Mutational analysis of a minibinder against a Pseudodesulfovibrio thioredoxin family protein

The target is a thioredoxin family protein from Pseudodesulfovibrio, possibly a single domain of it. The site under study comprises a stretch of β-strand, a neighbouring helix and nearby loops.

Target sequence: MVKNIDPGMFDLELRTQDRPMLVAFLKRNDRYRMQEQALDDVARRYSGRVRCFLFDADFLEAAMKRFMVRGTPTFLLFEQGRETGRIIGETDSDGLDELLHSVLRSEPPAA

Starting minibinder, 78 residues: PPPPNSERIVLSENGNASLRRRGAGGRPREIILPGAGSSLEPSPAVRVIELDLTTREQRRRAVAQLREIVELRARLAA

Predicted structure:
């Protein structure tokens, strides 16, 4: 299940740092429903492992400026309080998975 | 025409990496993996690699390996 997130909620969720966080920036256009569905699909696949959010439309333009997002759709991945990846352009749930699968890696080796 | 799963990988001087799909009729999709301490500003390419990644497993592995490279470059730069 994908929840809307506003700037205050984003800052709180980012500080939690218990799981990776994927945040989508979508404008309401002809492709919005397809992108929202792709996000919902990957949120179900990664339930309990990755937190998935849709940035609140009322704050979208300000958030795009804050994160240097120049177009929609764009998907930002945060791990441990830091952006570690982003996908720019239309994609499907398999495309989102290509990025998200990498966060489920086994423990890094000690060296 | 280029293969539908053609990916262009760029490793940049600032430690960032990207994968960009190069397809004949589709809109481009780009994955950007920021290096530690770097911004999204443009940076000269250090290496450009073009791959034909035909399976989902190959594409997943490519992203995972590229993240490891970005992290290694960040450690070596510290």
């Amino acid at each position: 299940m994908v929840k809307n997130i506003d700037p205050g909620m984003f800052d709180l969720e980012l500080r939690t740092q218990d799981r990776p966080m994927l945040v989508a920036f979508l404008k309401r256009n002809d492709r919005y429903r397809m992108q929202e569905q792709a996000l919902d699909d990957v949120a179900r696949r990664y339930s309990g492992r990755v937190r998935c959010f849709l940035f609140d439309a009322d704050f979208l333009e300000a958030a795009m400026k804050r994160f240097m997002v120049r177009g929609t759709p764009t998907f930002l991945l945060f791990e441990q309080g830091r952006e570690t990846g982003r996908i720019i352009g239309e994609t499907d749930s398999d495309g989102l998975d290509e990025l998200l699968h990498s966060v489920l890696r086994s423990e890094p080796p000690a060296a | 025409p280029p293969p539908p799963n053609s990916e262009r990988i760029v490793l940049s001087e600032n430690g960032n990496a990207s994968l960009r799909r190069r397809g004949a009729g589709g809109r481009p999709r780009e994955i950007i993996l920021p290096g530690a301490g770097s911004s999204l500003e443009p940076s000269p390419a250090v290496r450009v690699i073009e791959l034909d990644l035909t399976t989902r497993e190959q594409r997943r592995r490519a992203v995972a390996q590229l993240r490891e490279i970005v992290e290694l470059r960040a450690r070596l730069a510290a």

All structures and effects here come from structure prediction, with no laboratory measurement.

Initially, the binder's third strand pairs with target Arg86 and Ile88, while its helix faces the target helix around Asp97, Glu98 and Ser102. Each candidate is built on and compared with the reference, the best design so far, and its mutations are discarded unless stated otherwise.

The first candidate, R29H/R67S, is predicted to bind far worse. On the binder strand, His29 still touches target Ile87 but loses the arginine's salt bridge to Glu98. On the binder helix, Ser67 gives up a salt bridge to target Glu79 and a hydrogen bond to Ser102, probably for lack of reach. Either loss could be responsible.

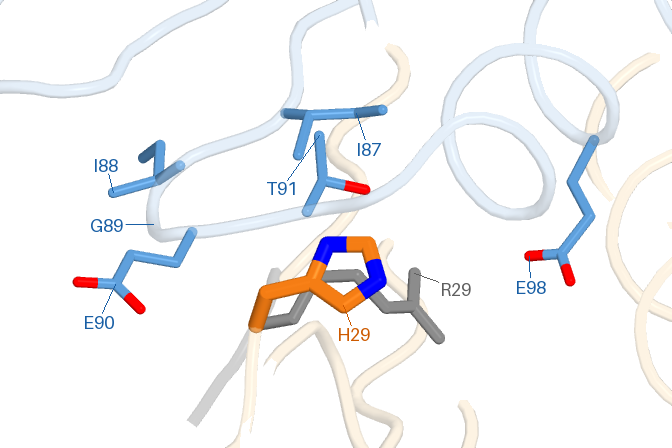
R29H beside target Ile87, Thr91 and Glu98, with the old side chain gray, the new one orange and target residues blue. Only one of the repeated predictions is pictured each time, with dashes for its possible hydrogen bonds; the discussion ignores those that don't recur across predictions.

For E30D/V63R, the predicted effect is strongly negative, and the model cannot place the binder reliably. In the reference, binder Glu30 pairs through its backbone with target Ile88, and Val63 rests against target Glu98 and Leu99. Aspartate favors strands less than glutamate does, and arginine may be too large for the space between the helices.

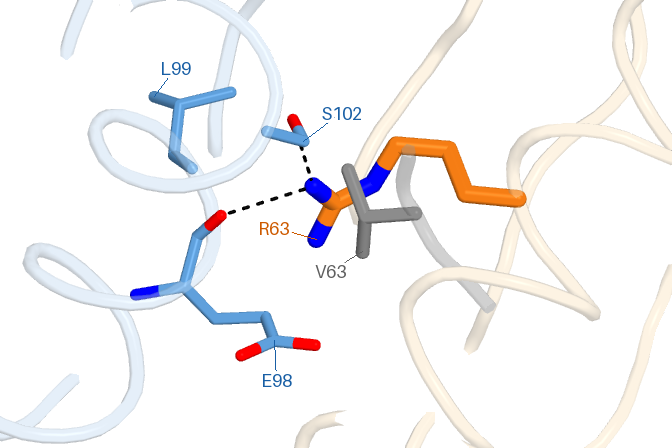
V63R with target Glu98, Leu99 and Ser102.

I31T/R67H is also predicted to be highly damaging, leaving the binding mode uncertain. Threonine offers less nonpolar surface than binder Ile31, which lies against target Ile87. Histidine, shorter than arginine and mostly uncharged, would be a poor partner for target Glu79.

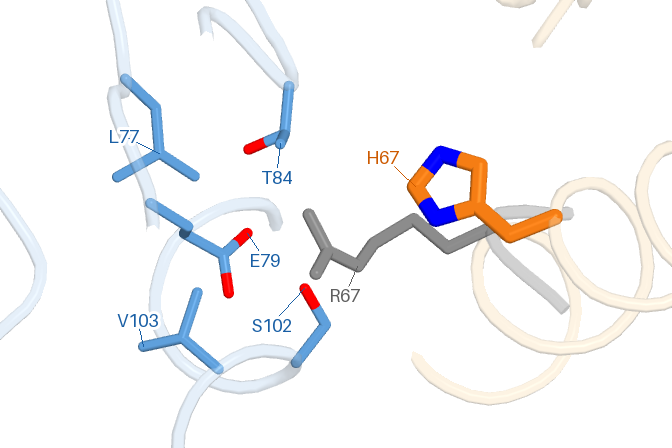
R67H, superposed on the reference pose, with target Glu79, Ser102 and Val103.

R27Y/I32P is predicted to be severely deleterious, with no dependable complex. Tyrosine removes the salt bridge from binder loop residue Arg27 to target Glu90. Proline seems the greater liability: binder Ile32 pairs with the backbone of target Arg86, and proline has no amide hydrogen to donate.

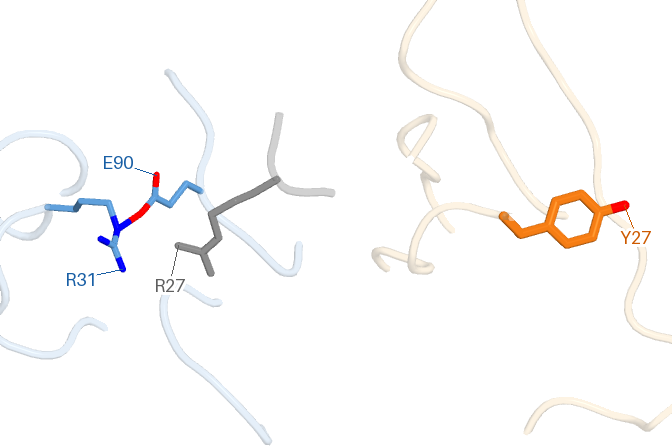
R27Y, superposed on the reference pose, with target Arg31 and Glu90.

With I32W/R60E, predicted binding is much worse and the arrangement is unresolved. Tryptophan may crowd target Arg86 and Ile88, against which binder Ile32 fits. On the binder helix, glutamate replaces an arginine that forms a salt bridge with target Asp97, plausibly turning attraction into repulsion.

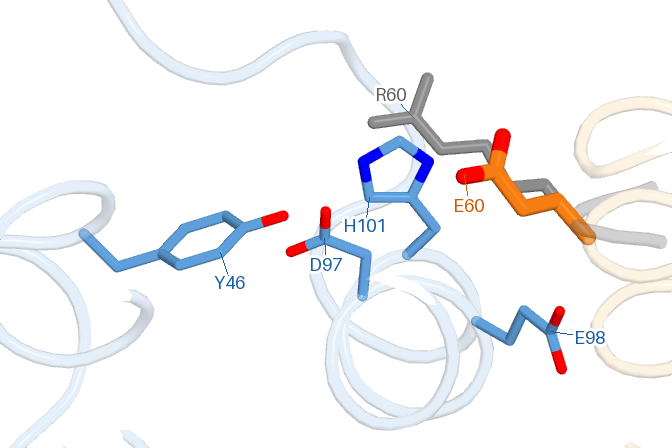
R60E with target Asp97, Glu98 and His101.

P34R/R56L is predicted to be beneficial and becomes the reference. Binder Pro34 merely rested on target Glu83 and Thr84. Arg34 keeps those contacts and adds a salt bridge to Glu83, a backbone hydrogen bond to Arg82 and backbone pairing with Thr84, despite lying near the positive Arg86. Removing proline probably lets the strand pairing extend. On the binder helix, Leu56 trades salt bridges with target Asp94 and Asp97 for packing against Asp94 and Glu98, and removes a like-charge approach to target Arg45. The two contributions cannot be separated.

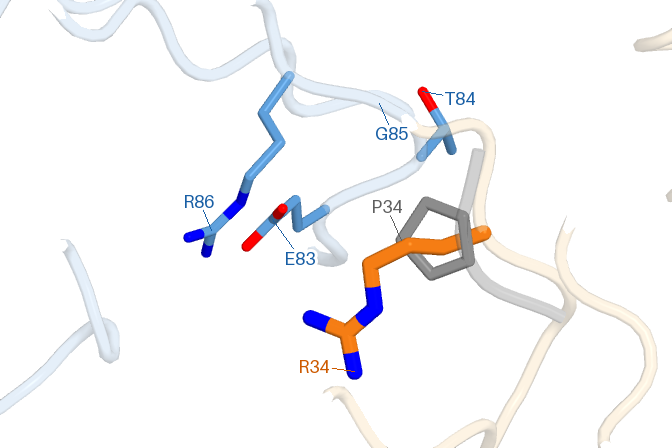
P34R with target Glu83, Thr84 and Arg86.

The predicted effect of R29E/L33K is strongly negative, and no clear docking emerges. Glutamate at binder position 29 would face the like charge of target Glu98. Binder Leu33 only grazes target Thr84, Gly85 and Leu99, but lysine may bring charge into a sheltered part of the strand.

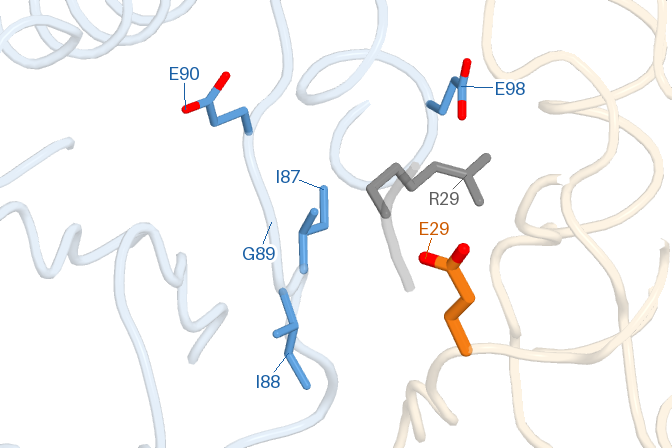
R29E, superposed on the reference pose, with target Ile87, Gly89 and Glu98.

R60H/E68W is predicted to be neutral. Binder His60 replaces the salt bridge to target Asp97 with a hydrogen bond and stays against His101, suggesting that a full positive charge is unnecessary here. Further along the binder helix, Trp68 exchanges a salt bridge with target Arg105 for packing on Pro108 and Pro109, while binder Leu56 and Val63 lose some packing.

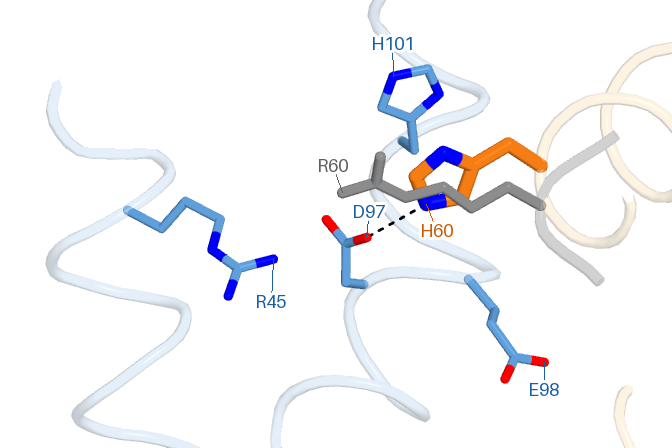
R60H with target Arg45, Asp97 and His101.

E30R/L33Y is predicted to bind far worse, and the binder's position becomes uncertain. Arginine reverses the charge of binder Glu30, although that residue pairs with target Ile88 only through its backbone. Tyrosine may be too bulky in place of binder Leu33, near target Gly85 and Leu99.

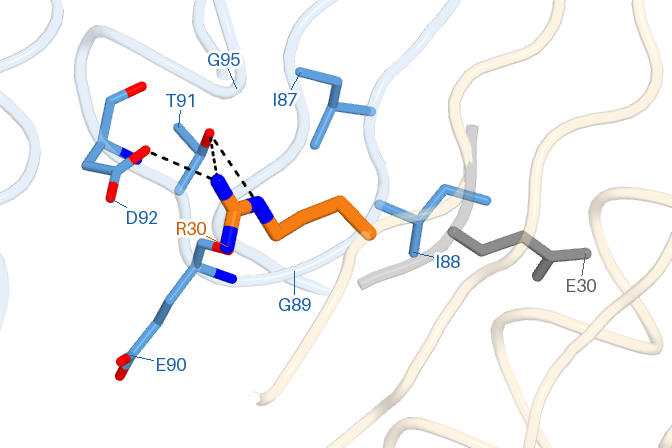
E30R with target Ile87, Ile88 and Glu90.

R34L/R60K is predicted to be tolerated, with no clear gain. Binder Leu34 loses the salt bridge to target Glu83 but keeps the backbone hydrogen bonds to Arg82 and Thr84, which suggests that the main chain matters more than the charge. Binder Lys60 preserves the salt bridge to target Asp97 and the contact with His101.

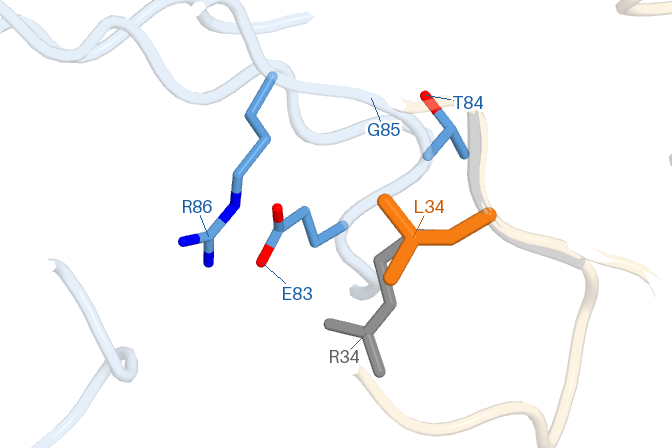
R34L with target Glu83, Thr84 and Gly85.

For E30V/I32Y, the prediction is a large deleterious effect, without a trustworthy complex. Both mutations fall on binder residues paired with the target strand, at Ile88 and Arg86 respectively. Valine generally suits strands, so the cause may be a lost role of the glutamate side chain, or an aromatic ring fitting poorly where isoleucine sat.

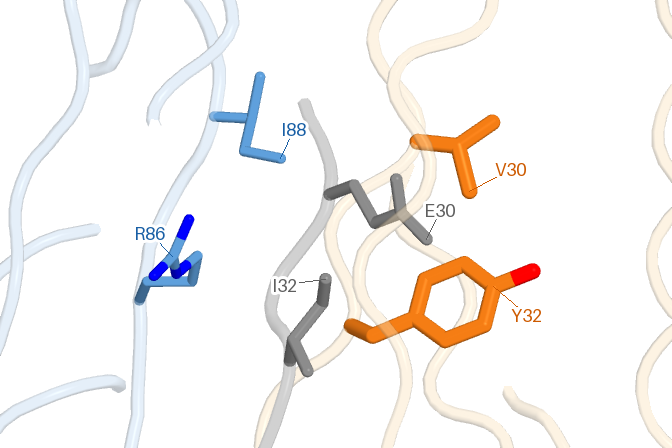
I32Y and E30V with target Arg86 and Ile88.

R29I/R34K leaves predicted binding essentially unchanged. Binder Ile29 gives up the salt bridge to target Glu98 and makes only glancing contacts, though binder Ile31 gains packing on target Glu98 and Leu99. Binder Lys34 lacks the salt bridge to target Glu83 but retains backbone pairing with Thr84. Neither bridge appears essential.

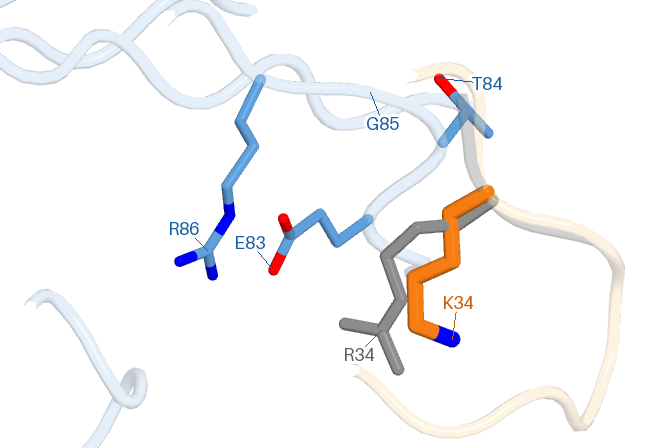
R34K with target Glu83, Thr84 and Arg86.

E30A/R34H is predicted to be very damaging, and the model settles on no reliable placement. Histidine would weaken the attraction to target Glu83, but binder position 34 has already accepted leucine and lysine. Suspicion therefore falls on the loss of binder Glu30, although its backbone bond to target Ile88 does not explain a side-chain preference.

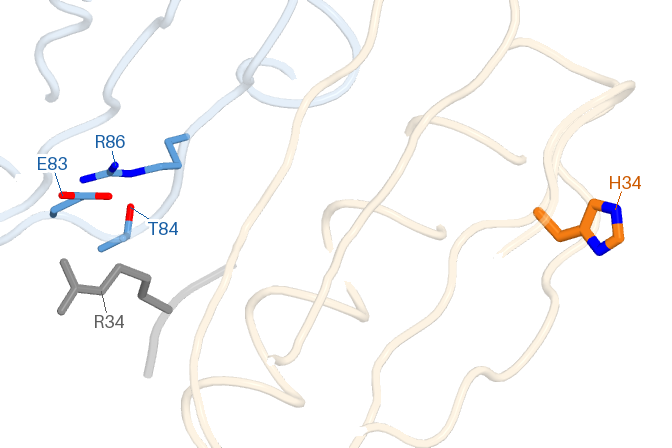
R34H, superposed on the reference pose, with target Glu83, Thr84 and Arg86.

The predicted effect of R27I/L40A, two mutations in binder loops, is neutral. Ile27 lies against target Glu90 instead of forming a salt bridge with it. Ala40 scarcely reaches target Met68 and Arg86, on which leucine rested. These peripheral contacts seem forgiving.

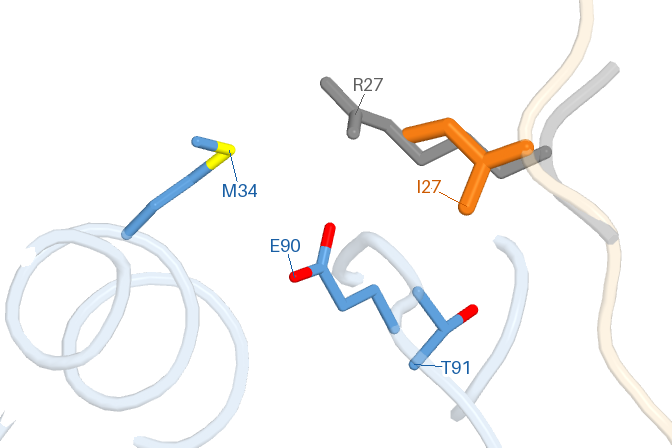
R27I with target Met34, Glu90 and Thr91.

R27A/L33E is predicted to bind much worse, with the docking left in doubt. Alanine removes the binder's salt bridge to target Glu90, but isoleucine did so without apparent cost. The likelier cause is the charge replacing binder Leu33 near the nonpolar target Leu99.

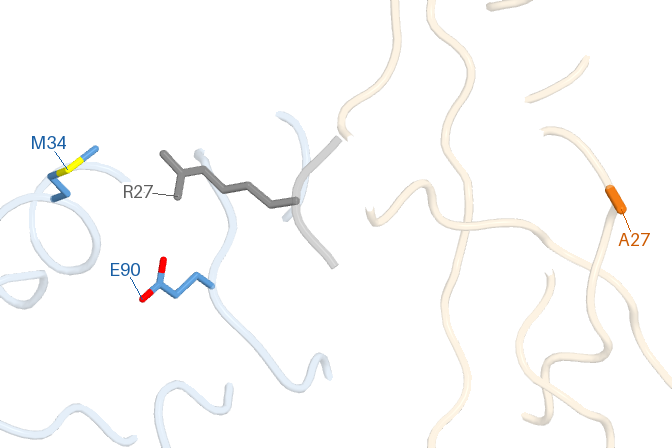
R27A, superposed on the reference pose, with target Met34 and Glu90.

R29N/R60L is predicted to be deleterious. Binder Asn29 exchanges the salt bridge to target Glu98 for a hydrogen bond to the backbone of Glu90. Binder Leu60 lies against target Asp97, Glu98 and His101 but cannot bond to Asp97 as arginine, lysine and histidine do, which may account for the decline. Binder Arg34 also loses its hydrogen bond to target Arg82.

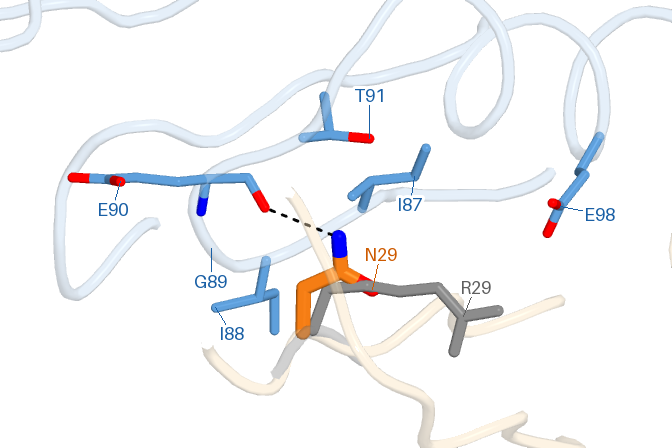
R29N with target Gly89, Glu90 and Glu98.

E7Y/L40I is predicted to be advantageous and is carried forward as the reference. Position 7, on the binder's first strand, makes no lasting target contact as either residue, and binder Ile40 touches target Met68 and Arg86 just as leucine did. Elsewhere, binder Glu41 gains contact with target Met68, and binder Arg29 shifts from target Gly89 to Ile87 and Thr91, while a few other contacts lapse. These changes do not clearly explain the gain.

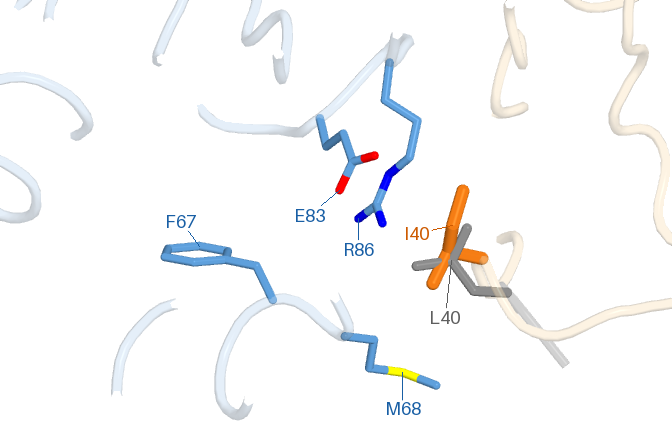
L40I with target Phe67, Met68 and Arg86.

R29S/S39P is predicted to be neutral. Binder Ser29 touches target Gly89, giving up the packing on Ile87 and Thr91 and the salt bridge to Glu98, which again appears dispensable. Binder loop position 39 stays clear of steady target contact as either serine or proline.

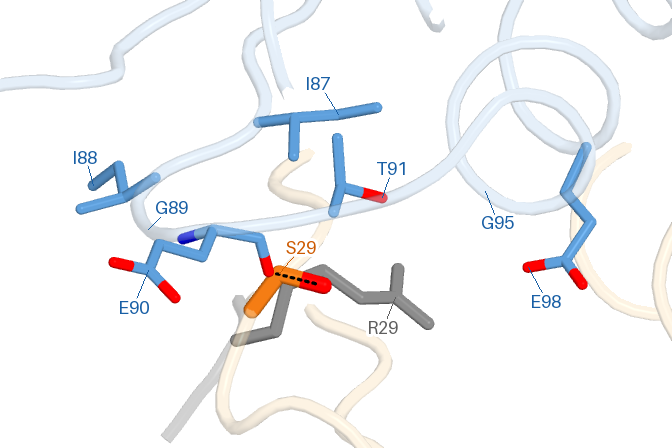
R29S with target Ile87, Gly89 and Glu98.

With L33K/L56G, the predicted effect is strongly negative and the complex is poorly defined. Lysine again introduces charge at binder position 33, near target Leu99. Glycine removes the packing of binder Leu56 on target Asp94 and Glu98 and may also destabilize the binder helix.

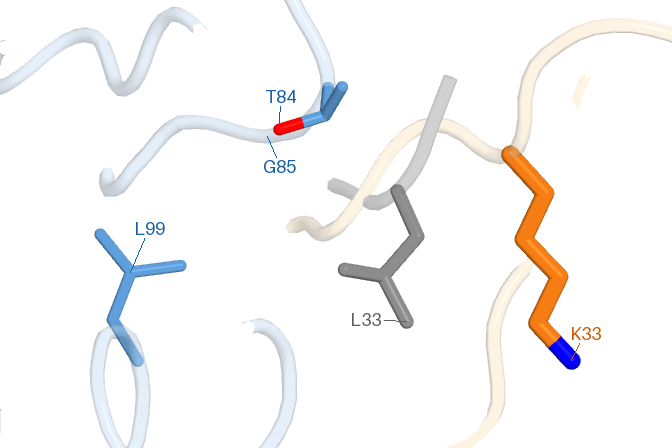
L33K with target Thr84, Gly85 and Leu99.

The best design overall carries E7Y/P34R/L40I/R56L. It is predicted to bind better than the starting design, and its interface is modelled with confidence.

Final sequence: PPPPNSYRIVLSENGNASLRRRGAGGRPREIILRGAGSSIEPSPAVRVIELDLTTLEQRRRAVAQLREIVELRARLAA

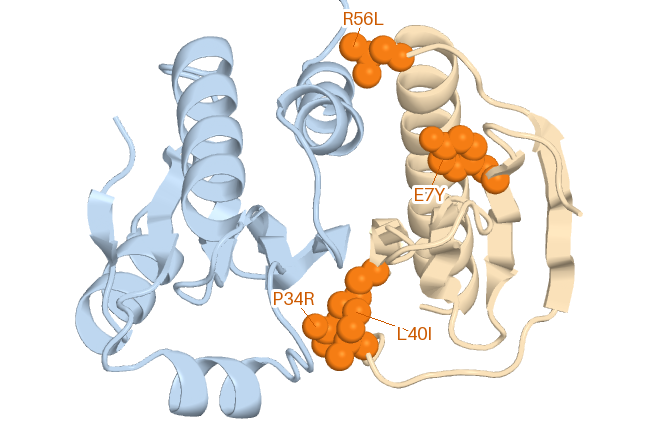
The final complex, with the target pale blue, the binder pale orange and side chains that differ from the start as orange spheres.

The predictions favor a binder strand whose positions 30, 32 and 34 pair with the backbone of target Ile88, Arg86 and Thr84. Position 34 accepts arginine, lysine or leucine, and seems to need a free backbone amide. Binder Glu30, Ile31, Ile32 and Leu33 are best retained, since every candidate altering one is predicted to bind far worse, although each carries a second mutation. In particular, the predictions argue against proline or large aromatics at 32 and charged or bulky residues at 33.

On the binder helix, the predictions favor leucine at 56 against target Asp94 and Glu98, the compact Val63 against Leu99, and Arg67 reaching Glu79 and Ser102. Binder Arg59 bridges to target Glu98 but is untested. Position 60 appears to need a hydrogen-bond donor for target Asp97, rather than an acidic or nonpolar side chain. At the periphery, the binder's salt bridges from positions 27 and 29 appear optional, and the preferred design has isoleucine at 40 against target Met68, together with Tyr7, whose role remains unexplained.